# Design review: a nanobody against the Myb-like domain-containing protein from *Lactococcus*

Target, Myb-like domain-containing protein: MASRTRRKTEAGMTYRNWDESEEKKLYELSTKGFSDSEISLMIDRSVSAIANRRYFLRERGDWDKIAEGGDEI

Starting nanobody: QVQLAESGGGLVQAGGSLRLSCAASGRTSSIILMGWFRQAPGKERDFVAGIRVDGGRTYYADSVKGRFTITRDNYKNTLYLQMDSLKPEDTAVYYCKGITYDIRTGEYDAVWGQGTLVTVSS

Folding the sequences together gives this model.
Amino acid sequence: MASRTRRKTEAGMTYRNWDESEEKKLYELSTKGFSDSEISLMIDRSVSAIANRRYFLRERGDWDKIAEGGDEI
Amino acid sequence: QVQLAESGGGLVQAGGSLRLSCAASGRTSSIILMGWFRQAPGKERDFVAGIRVDGGRTYYADSVKGRFTITRDNYKNTLYLQMDSLKPEDTAVYYCKGITYDIRTGEYDAVWGQGTLVTVSS
């Protein structure tokens, strides 16, 4: 009987950390009025990941800082 | 410089089917994502289904999963929504939307069709 390999999560199955460029894209698309469903297709993140990340950034007061580039460095 | 034109709306009995079409014209090579939205009277415009031009990945609102199918004809630049097992709560104006990306400016933008009315009677 031929071996059937279920697609296995490998090291790449981990939650992807949000990097600065992804967060900038999230902010830009959100402020342009795209829905979370559309943003999900464009960023390739789940709708819940997008909603949760936006909520997290707002809770920390970091959301509006993204527009400013957020860099004093 | 993208234009979208919907067609296929109408009156249908509950349990019935309709197929919506959305023809894209103009600078269609800039389109990266297309989708359908709907707006019932007094409600917000809600996402229904979307499809990436690259790779064809789709996403559906939970309320339509298993009943609606989004497809795109690559050569005709035409988006379709097959709507089966229609319910009265599906009654809405359905809008086609395209999302464009300009690689020279890095700008995302959106274009909407004019909408097509779908009425599902009980």

Every structure and outcome below was computed by a prediction model, not measured, and real binding may differ.

## 1. I32→E + R52→Y + R57→I

The first candidate changed I32 in CDR1 and R52 and R57 in CDR2, and it was a poorer predicted binder than the parent, the best design so far. (Binder residues are numbered sequentially along the chain.) In the parent, I32 only grazed the target's M42. R52 lay against L41 and hydrogen-bonded to its backbone, while R57 touched L41, bonded to the backbone of S40 and formed a salt bridge with D44. The model could not place the new candidate reliably, so its contacts are unknown. A likely reason for the loss is that isoleucine at 57 cannot pair with the negative charge of D44. The parent stayed as it was.

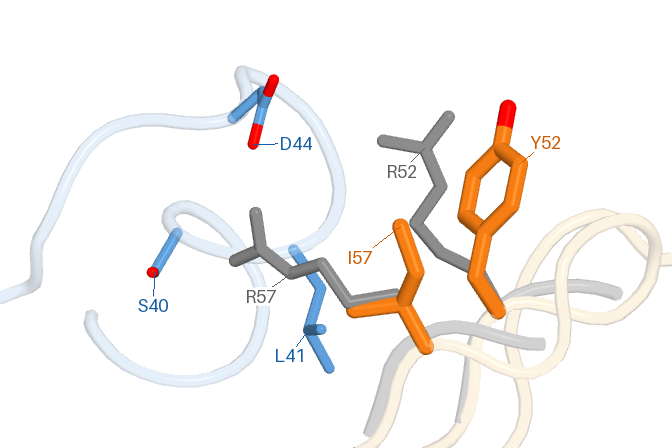
R52→Y and R57→I laid onto the earlier design's pose near target residues S40, L41 and D44, with old side chains gray, new ones orange and the target blue. Throughout, dashed lines are the polar contacts of just the one model drawn; the description keeps to bonds found in a majority of the models.

## 2. L33→I + R52→I + K97→R

This candidate made swaps in all three loops: L33 in CDR1, R52 in CDR2 and K97 in CDR3. Predicted binding was essentially unchanged, and the parent was kept. I33 still covered the target's L41 and also reached M42. I52 held on to L41 but gave up the hydrogen bond to its backbone. R97 kept the salt bridge with E38, though not the parent lysine's packing against F34 and E38. The neutral result probably reflects how conservative two of the swaps were, one greasy side chain for another and one positive charge for another.

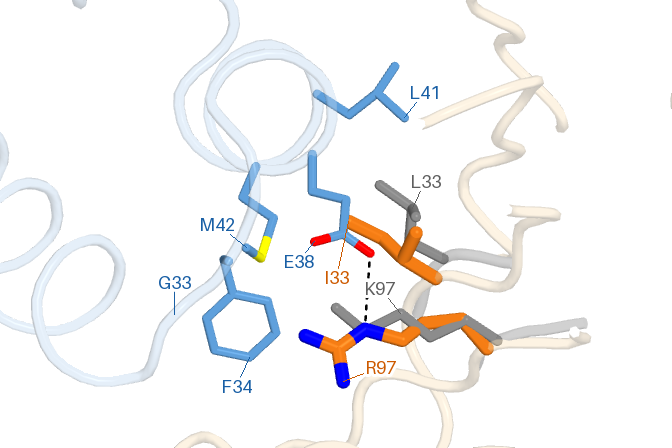
L33→I and K97→R beside target residues G33, F34, E38, L41 and M42.

## 3. L33→Q + Y59→K + K97→F

Here L33 in CDR1, Y59 in CDR2 and K97 in CDR3 were replaced together, and the combination was expected to hurt binding. The parent's L33 rested on L41, its Y59 spread over S37, L41 and V47, and its K97 paired with E38. No trustworthy pose came back for the candidate. Phenylalanine at 97 has no charge to offer E38, which may be part of the cost, but the three swaps cannot be separated. The parent carried on unchanged.

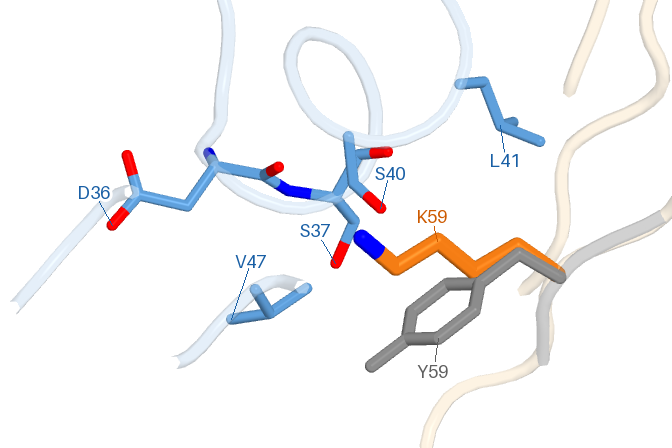
Y59→K laid onto the earlier design's pose, with target residues D36, S37, S40, L41 and V47.

## 4. G50→E + Y59→R + Y108→L

Two CDR2 positions, G50 and Y59, were changed along with Y108 in CDR3, and predicted affinity decreased. G50 had only brushed L41. Y59 covered S37, L41 and V47, and Y108 filled the space between L29, F34 and M42, with its own backbone hydrogen-bonded to K32. The candidate's placement was too uncertain to read contacts from. One plausible factor is that charged side chains at 50 and 59 suit the greasy surface of L41 poorly. None of the three swaps was carried forward.

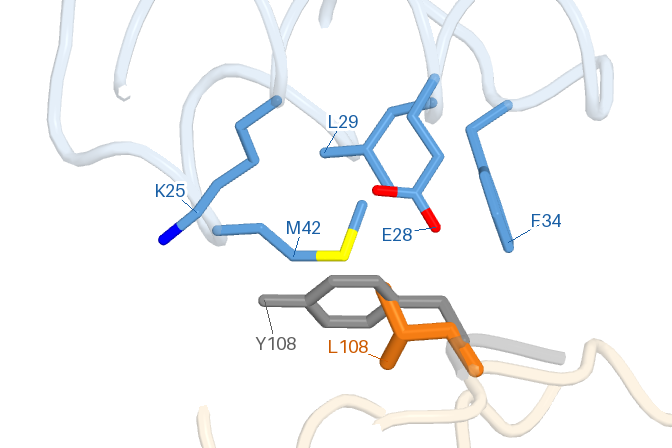
Y108→L laid onto the earlier design's pose, with target residues K25, E28, L29, F34 and M42.

## 5. Y59→L + A110→G

This candidate replaced Y59 in CDR2 and A110 in CDR3, and it was predicted to be a far better binder than the parent. L59 still met S37 and L41 but no longer reached V47. G110 merely skimmed F34, where alanine had packed. The contacts thus became fewer, not more, and do not explain the gain. It may be that a smaller, non-polar side chain at 59 sits more comfortably beside L41, but the two swaps were not tested apart. Both were carried forward, making L59 and G110 part of the new parent.

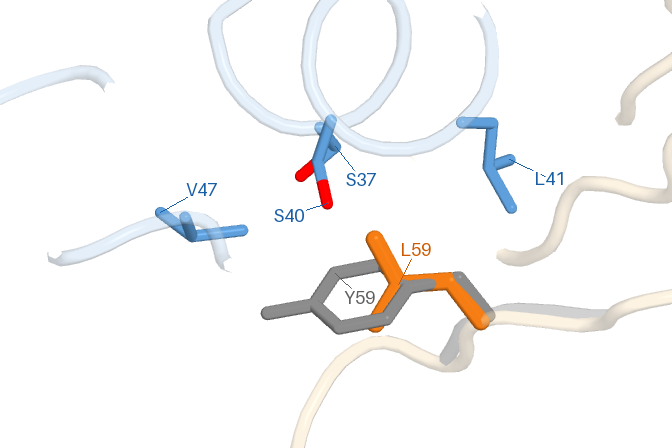
Y59→L beside target residues S37, S40, L41 and V47.

## 6. L33→R + Y108→W

With L33 in CDR1 and Y108 in CDR3 both swapped, the candidate was predicted to be strongly deleterious. L33 now lay against E38 and L41 in the parent. Y108 was surrounded by K25, L29, F34 and M42, and its backbone bonded to K32. The model lost confidence in where the new version sat. Tryptophan is aromatic like tyrosine but larger, so crowding among those residues is a possible cause. Arginine's positive charge might have been expected to suit E38, so charge alone does not account for the result. The parent was retained.

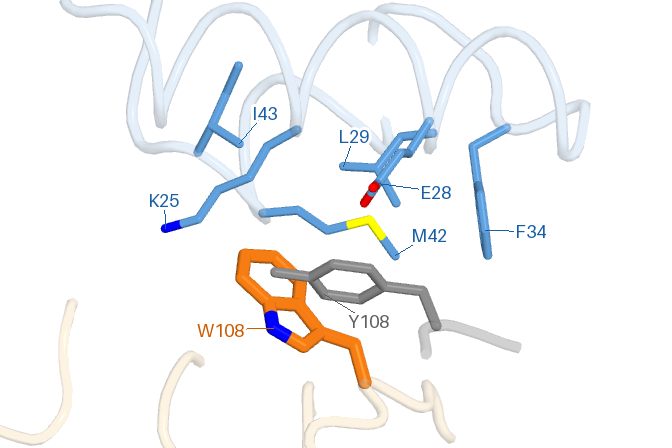
Y108→W beside target residues K25, E28, L29, F34, M42 and I43.

## 7. I32→V + L59→Y + G110→A

This candidate swapped I32 in CDR1 and returned 59 in CDR2 and 110 in CDR3 to their starting residues. It was a poorer predicted binder. On paper its contacts looked richer: V32 packed on M42, Y59 regained V47 while keeping S37 and L41, and A110 packed on F34 again. Extra contact evidently did not bring extra predicted affinity. The larger, more polar tyrosine may fit less well than leucine, though the other two swaps share the blame. L59 and G110 stayed in the parent, as did I32.

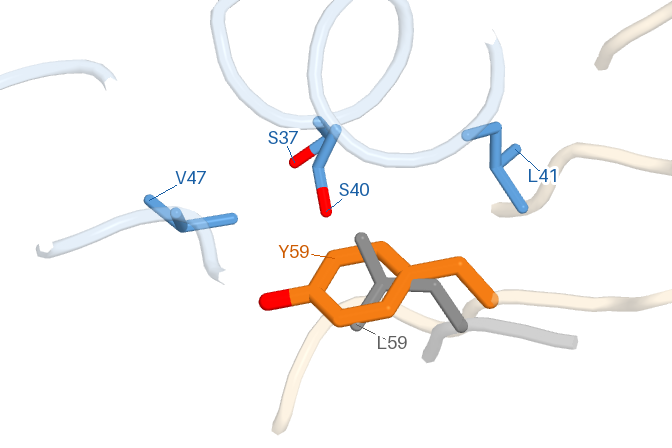
L59→Y beside target residues S37, S40, L41 and V47.

## 8. L33→A + R52→K + G110→H

One swap fell in each loop: L33 in CDR1, R52 in CDR2 and G110 in CDR3. Predicted affinity increased. A33 gave up the packing on E38 and L41, keeping only a light touch on L41. K52 still lay on L41, but its hydrogen bond moved from the backbone of L41 to that of M42. H110 packed on F34 and bonded to the backbone of K32, neither of which glycine had done. Elsewhere, R57 now packed on D44, L59 let go of L41, and E107 no longer sat near the like-charged E28. The new polar and aromatic contacts at 110 probably contributed, but no swap was isolated. A33, K52 and H110 all joined the parent.

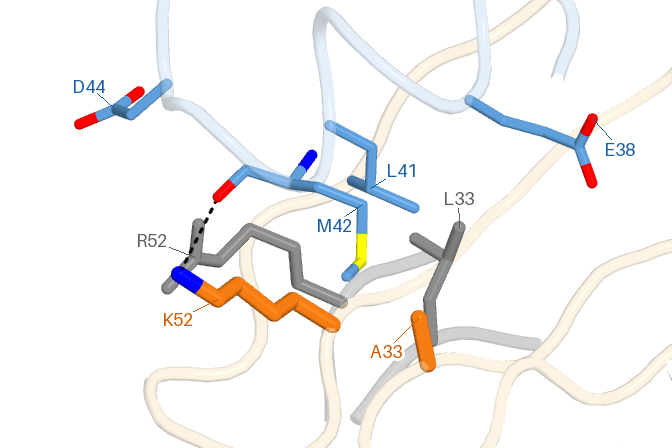
R52→K and L33→A beside target residues E38, L41, M42 and D44.

## 9. G50→F + K52→R + T58→N

All three swaps fell in CDR2, and together they were expected to hurt badly. In the parent, G50 and T58 each lightly touched L41, while K52 packed there and bonded to the backbone of M42. The model offered no dependable arrangement for the candidate. A bulky phenylalanine where glycine had no side chain may have crowded the area around L41. The parent kept G50, K52 and T58.

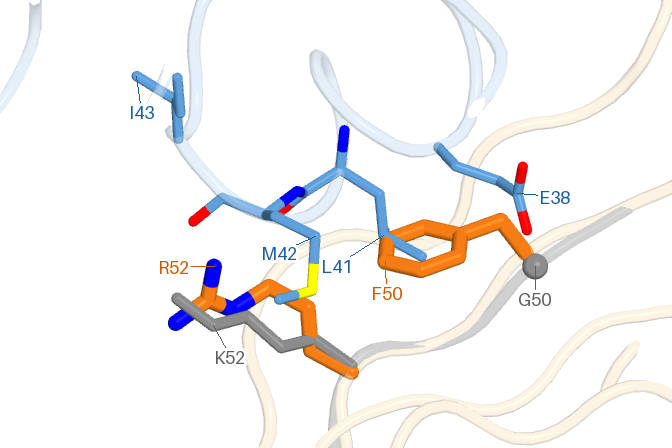
K52→R and G50→F laid onto the earlier design's pose, with target residues E38, L41, M42 and I43.

## 10. I32→M + I51→V + D102→N

I32 in CDR1, I51 in CDR2 and D102 in CDR3 were changed, and predicted binding improved. The direct contacts hardly moved: M32 packed on M42 as isoleucine had, V51 grazed L41 as before, and position 102 had no steady target contact either way. The differences appeared at unswapped residues, with K52 now packing on M42 and D109 forming a salt bridge with K32. Methionine's long, non-polar side chain may suit M42, but the contacts do not show which swap mattered. M32, V51 and N102 were all carried forward.

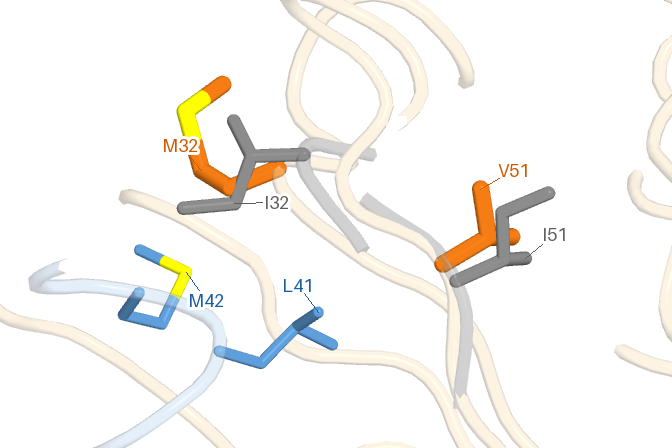
I32→M and I51→V beside target residues L41 and M42.

## 11. V51→F + L59→Y + I99→L

The swaps here were V51 and L59 in CDR2 and I99 in CDR3, and predicted binding was greatly reduced. V51 had been a marginal neighbour of L41, L59 rested on S37, and I99 sat among F34, E38 and M42. The candidate had no reliable pose. Leucine is about as large and greasy as isoleucine, so the bulkier rings at 51 and 59 seem likelier culprits, though this remains a guess. The parent was unchanged.

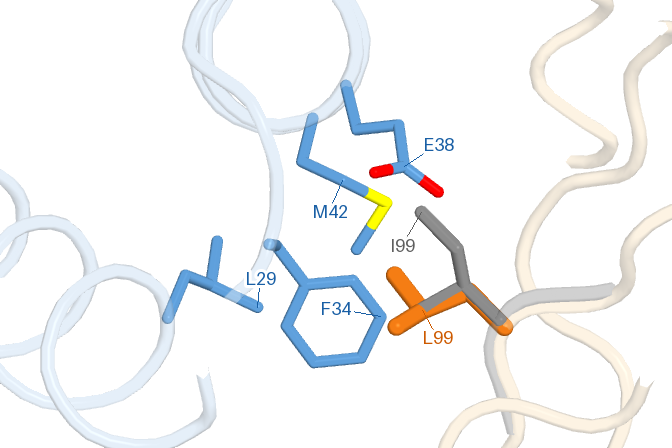
I99→L laid onto the earlier design's pose, with target residues L29, F34, E38 and M42.

## 12. L59→Y + H110→T

This pair, one swap in CDR2 and one in CDR3, made a much poorer predicted binder. Y59 kept S37 and added V47. T110, however, lost the histidine's hydrogen bond to the backbone of K32 and only skimmed F34. K97 picked up packing on F34, while D109 lost its salt bridge with K32. Threonine is smaller than histidine and not aromatic, which may explain the weaker hold at F34. How much of the drop belonged to tyrosine is unresolved. L59 and H110 remained.

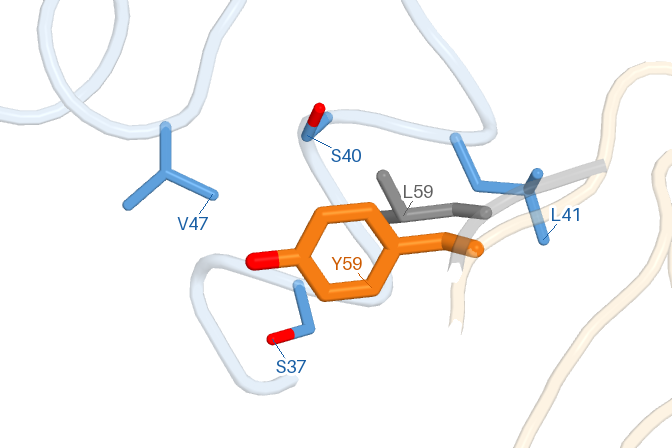
L59→Y beside target residues S37, S40, L41 and V47.

## 13. L59→I + D109→N

L59 in CDR2 and D109 in CDR3 were swapped, and the change was predicted to be neutral. I59 packed on S37 and also on L41. N109, lacking a negative charge, exchanged the salt bridge with K32 for faint touches on K32 and F34. Isoleucine is as greasy as leucine and similar in size, which probably explains why it was tolerated. Unless one swap masked the other, the salt bridge from 109 was not essential. The parent was kept.

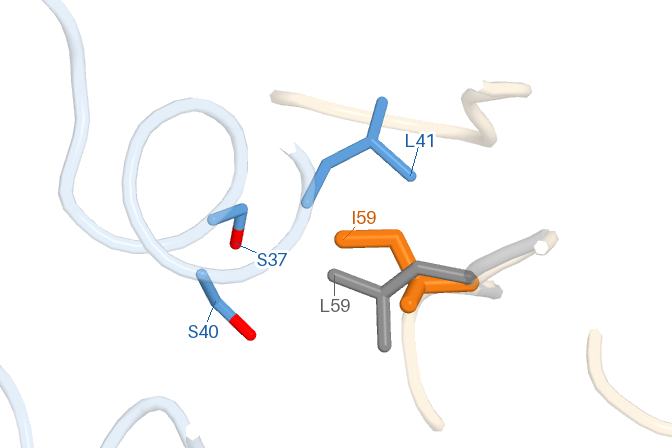
L59→I beside target residues S37, S40 and L41.

## 14. M32→F + T58→I

With M32 in CDR1 and T58 in CDR2 replaced, the candidate was a poorer predicted binder. The swapped residues themselves looked much the same: F32 packed on M42, and I58 grazed L41 as threonine had. The losses were nearby, where K52 gave up both its packing on M42 and its hydrogen bond to that residue's backbone, and D109 lost K32. Phenylalanine's stiffer, bulkier ring may have disturbed K52's hold on M42. Neither swap was adopted.

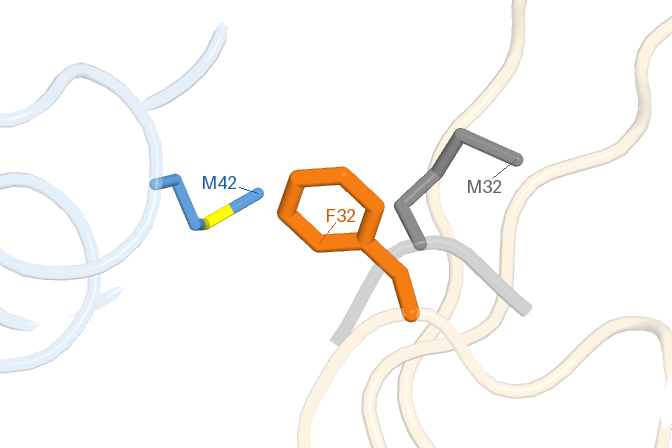
M32→F beside target residue M42.

## 15. R57→S + L59→Y + H110→N

Two CDR2 swaps, at R57 and L59, came with one in CDR3 at H110, and predicted affinity decreased sharply. R57 had bonded to the backbone of L41 and formed a salt bridge with D44. L59 lay on S37, and H110 held F34 and the backbone of K32. The candidate could not be placed with confidence. Serine is short and uncharged, so losing the pairing with D44 is a reasonable suspect. All three parent residues stayed.

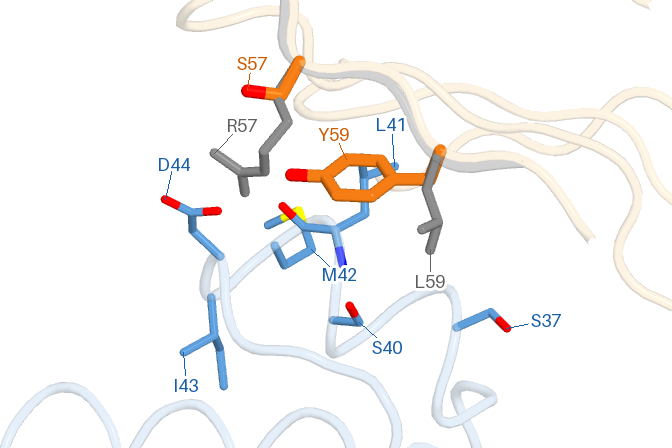
L59→Y and R57→S laid onto the earlier design's pose, with target residues S37, S40, L41, M42, I43 and D44.

## 16. L59→Q + K97→R

This candidate changed L59 in CDR2 and K97 in CDR3, and it was expected to hurt binding. Q59 exchanged the packing on S37 for a hydrogen bond to S40. R97 kept the salt bridge with E38 and packed on F34 as well. Meanwhile K52 lost its packing on M42, D109 its salt bridge with K32, and H110 its bond to the K32 backbone. Since R97 preserved its charge pairing, polar glutamine at 59 is the likelier problem, though that is not proven. The parent stood.

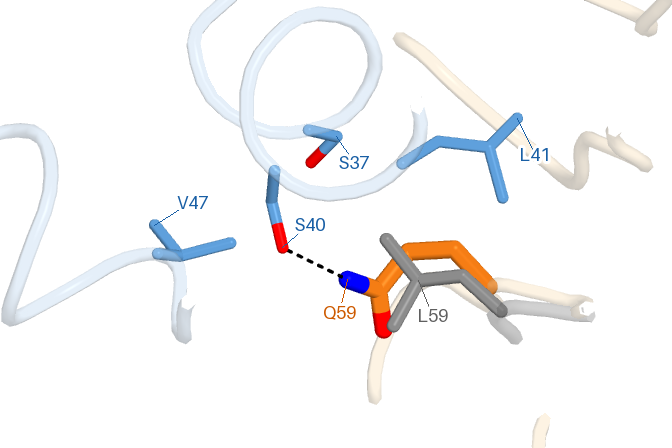
L59→Q beside target residues S37, S40, L41 and V47.

## 17. E107→Y + Y108→I + H110→R

Three nearby CDR3 residues were replaced, and the result was a far poorer predicted binder. E107 had formed a salt bridge with K32, but Y107 only brushed E28 and K32. I108 lost K25 and M42, though it packed on E28, L29 and F34 and its backbone bonded to E28 and K32. R110 matched histidine's contacts with F34 and the K32 backbone. D109 lost its salt bridge too. Removing the negative charge at 107 and the aromatic ring at 108 probably weakened this side of the interface. The parent kept all three residues.

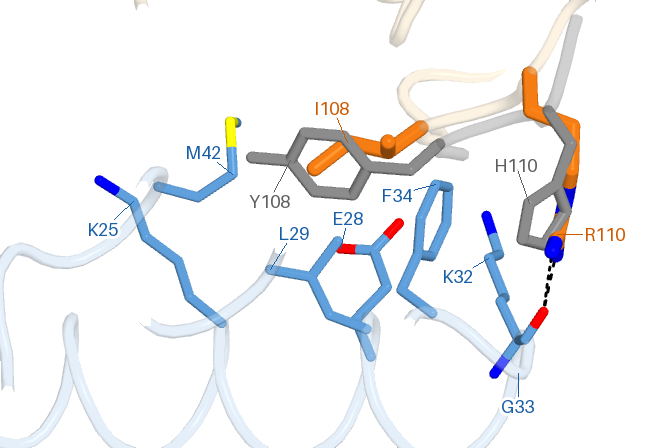
Y108→I and H110→R beside target residues K25, E28, L29, K32, G33, F34 and M42.

## 18. K52→R + T58→K + I99→T

K52 and T58 in CDR2 and I99 in CDR3 were swapped, and predicted binding was reduced. R52 bonded to the backbones of both L41 and M42 and still packed on L41, while K58 grazed L41 as before. T99 kept F34 but lost E38 and M42. L59 gained L41, and D109 lost K32. Threonine is smaller and more polar than isoleucine, a plausible reason for the thinner contact at 99. The parent was not changed.

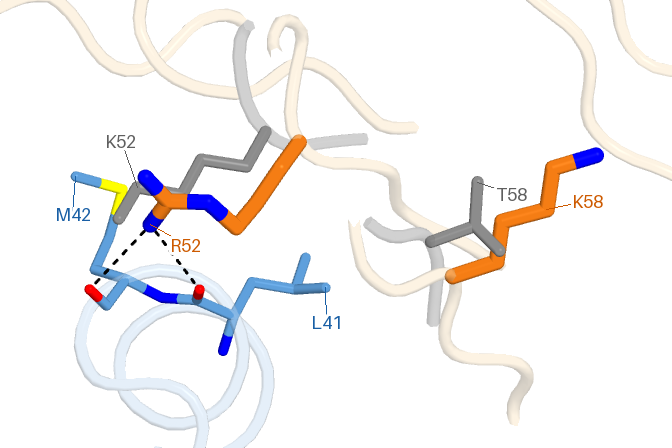
K52→R and T58→K beside target residues L41 and M42.

## The final design

The best design overall was the parent set by candidate 10, predicted to be a far better binder than the starting nanobody. It carried M32, A33, V51, K52, L59, N102 and H110.

Final nanobody: QVQLAESGGGLVQAGGSLRLSCAASGRTSSIMAMGWFRQAPGKERDFVAGVKVDGGRTLYADSVKGRFTITRDNYKNTLYLQMDSLKPEDTAVYYCKGITYNIRTGEYDHVWGQGTLVTVSS

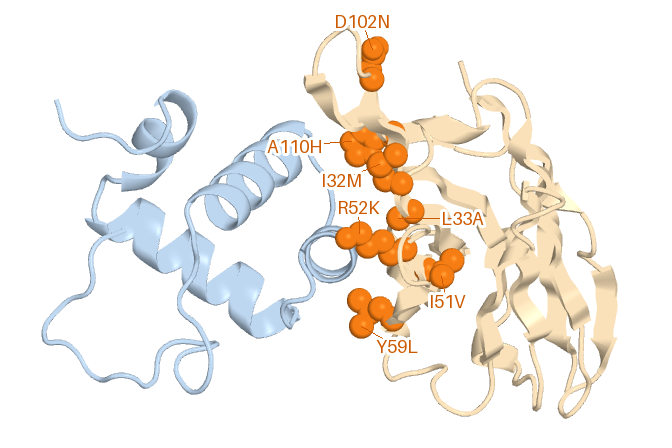
The whole final complex, with the target pale blue, the binder pale orange and the side chains that differ from the start shown as orange spheres.

## What this target wants from a binder

The predictions favor a greasy centre ringed by matched charges. Around F34, L41 and M42, they favor non-polar side chains of moderate size: methionine at 32, isoleucine at 99, and leucine or isoleucine at 59. Tyrosine at 59 appeared in four losing candidates after leucine replaced it, and lysine, arginine and glutamine there also lost, but always alongside other swaps. Y108 is best left alone, since leucine, tryptophan and isoleucine all came with losses. F37 and F47, framework residues resting on E38 and S37, were never varied.

For charge, the predictions favor a positive residue at 97 facing E38, arginine at 57 facing D44, and glutamate at 107 facing K32. The salt bridge from D109 looks useful but dispensable. At 52, lysine was part of a gain and arginine twice returned with losses, yet isoleucine was tolerated in the starting design, so the preference is soft.

Position 110 favors histidine, which reaches both F34 and the backbone of K32. Threonine, asparagine and arginine all came with large losses, though arginine kept those same contacts. Position 33 accepted leucine, isoleucine and alanine, while glutamine and arginine fell in losing sets.

Things to avoid are bulk or charge at G50, changes at T58 without a clear reason, and judging a swap by contact count alone. Several candidates gained contacts and were still predicted to bind less well. Because every candidate combined swaps, testing the changes at 59 and 110 singly would be the most informative next step.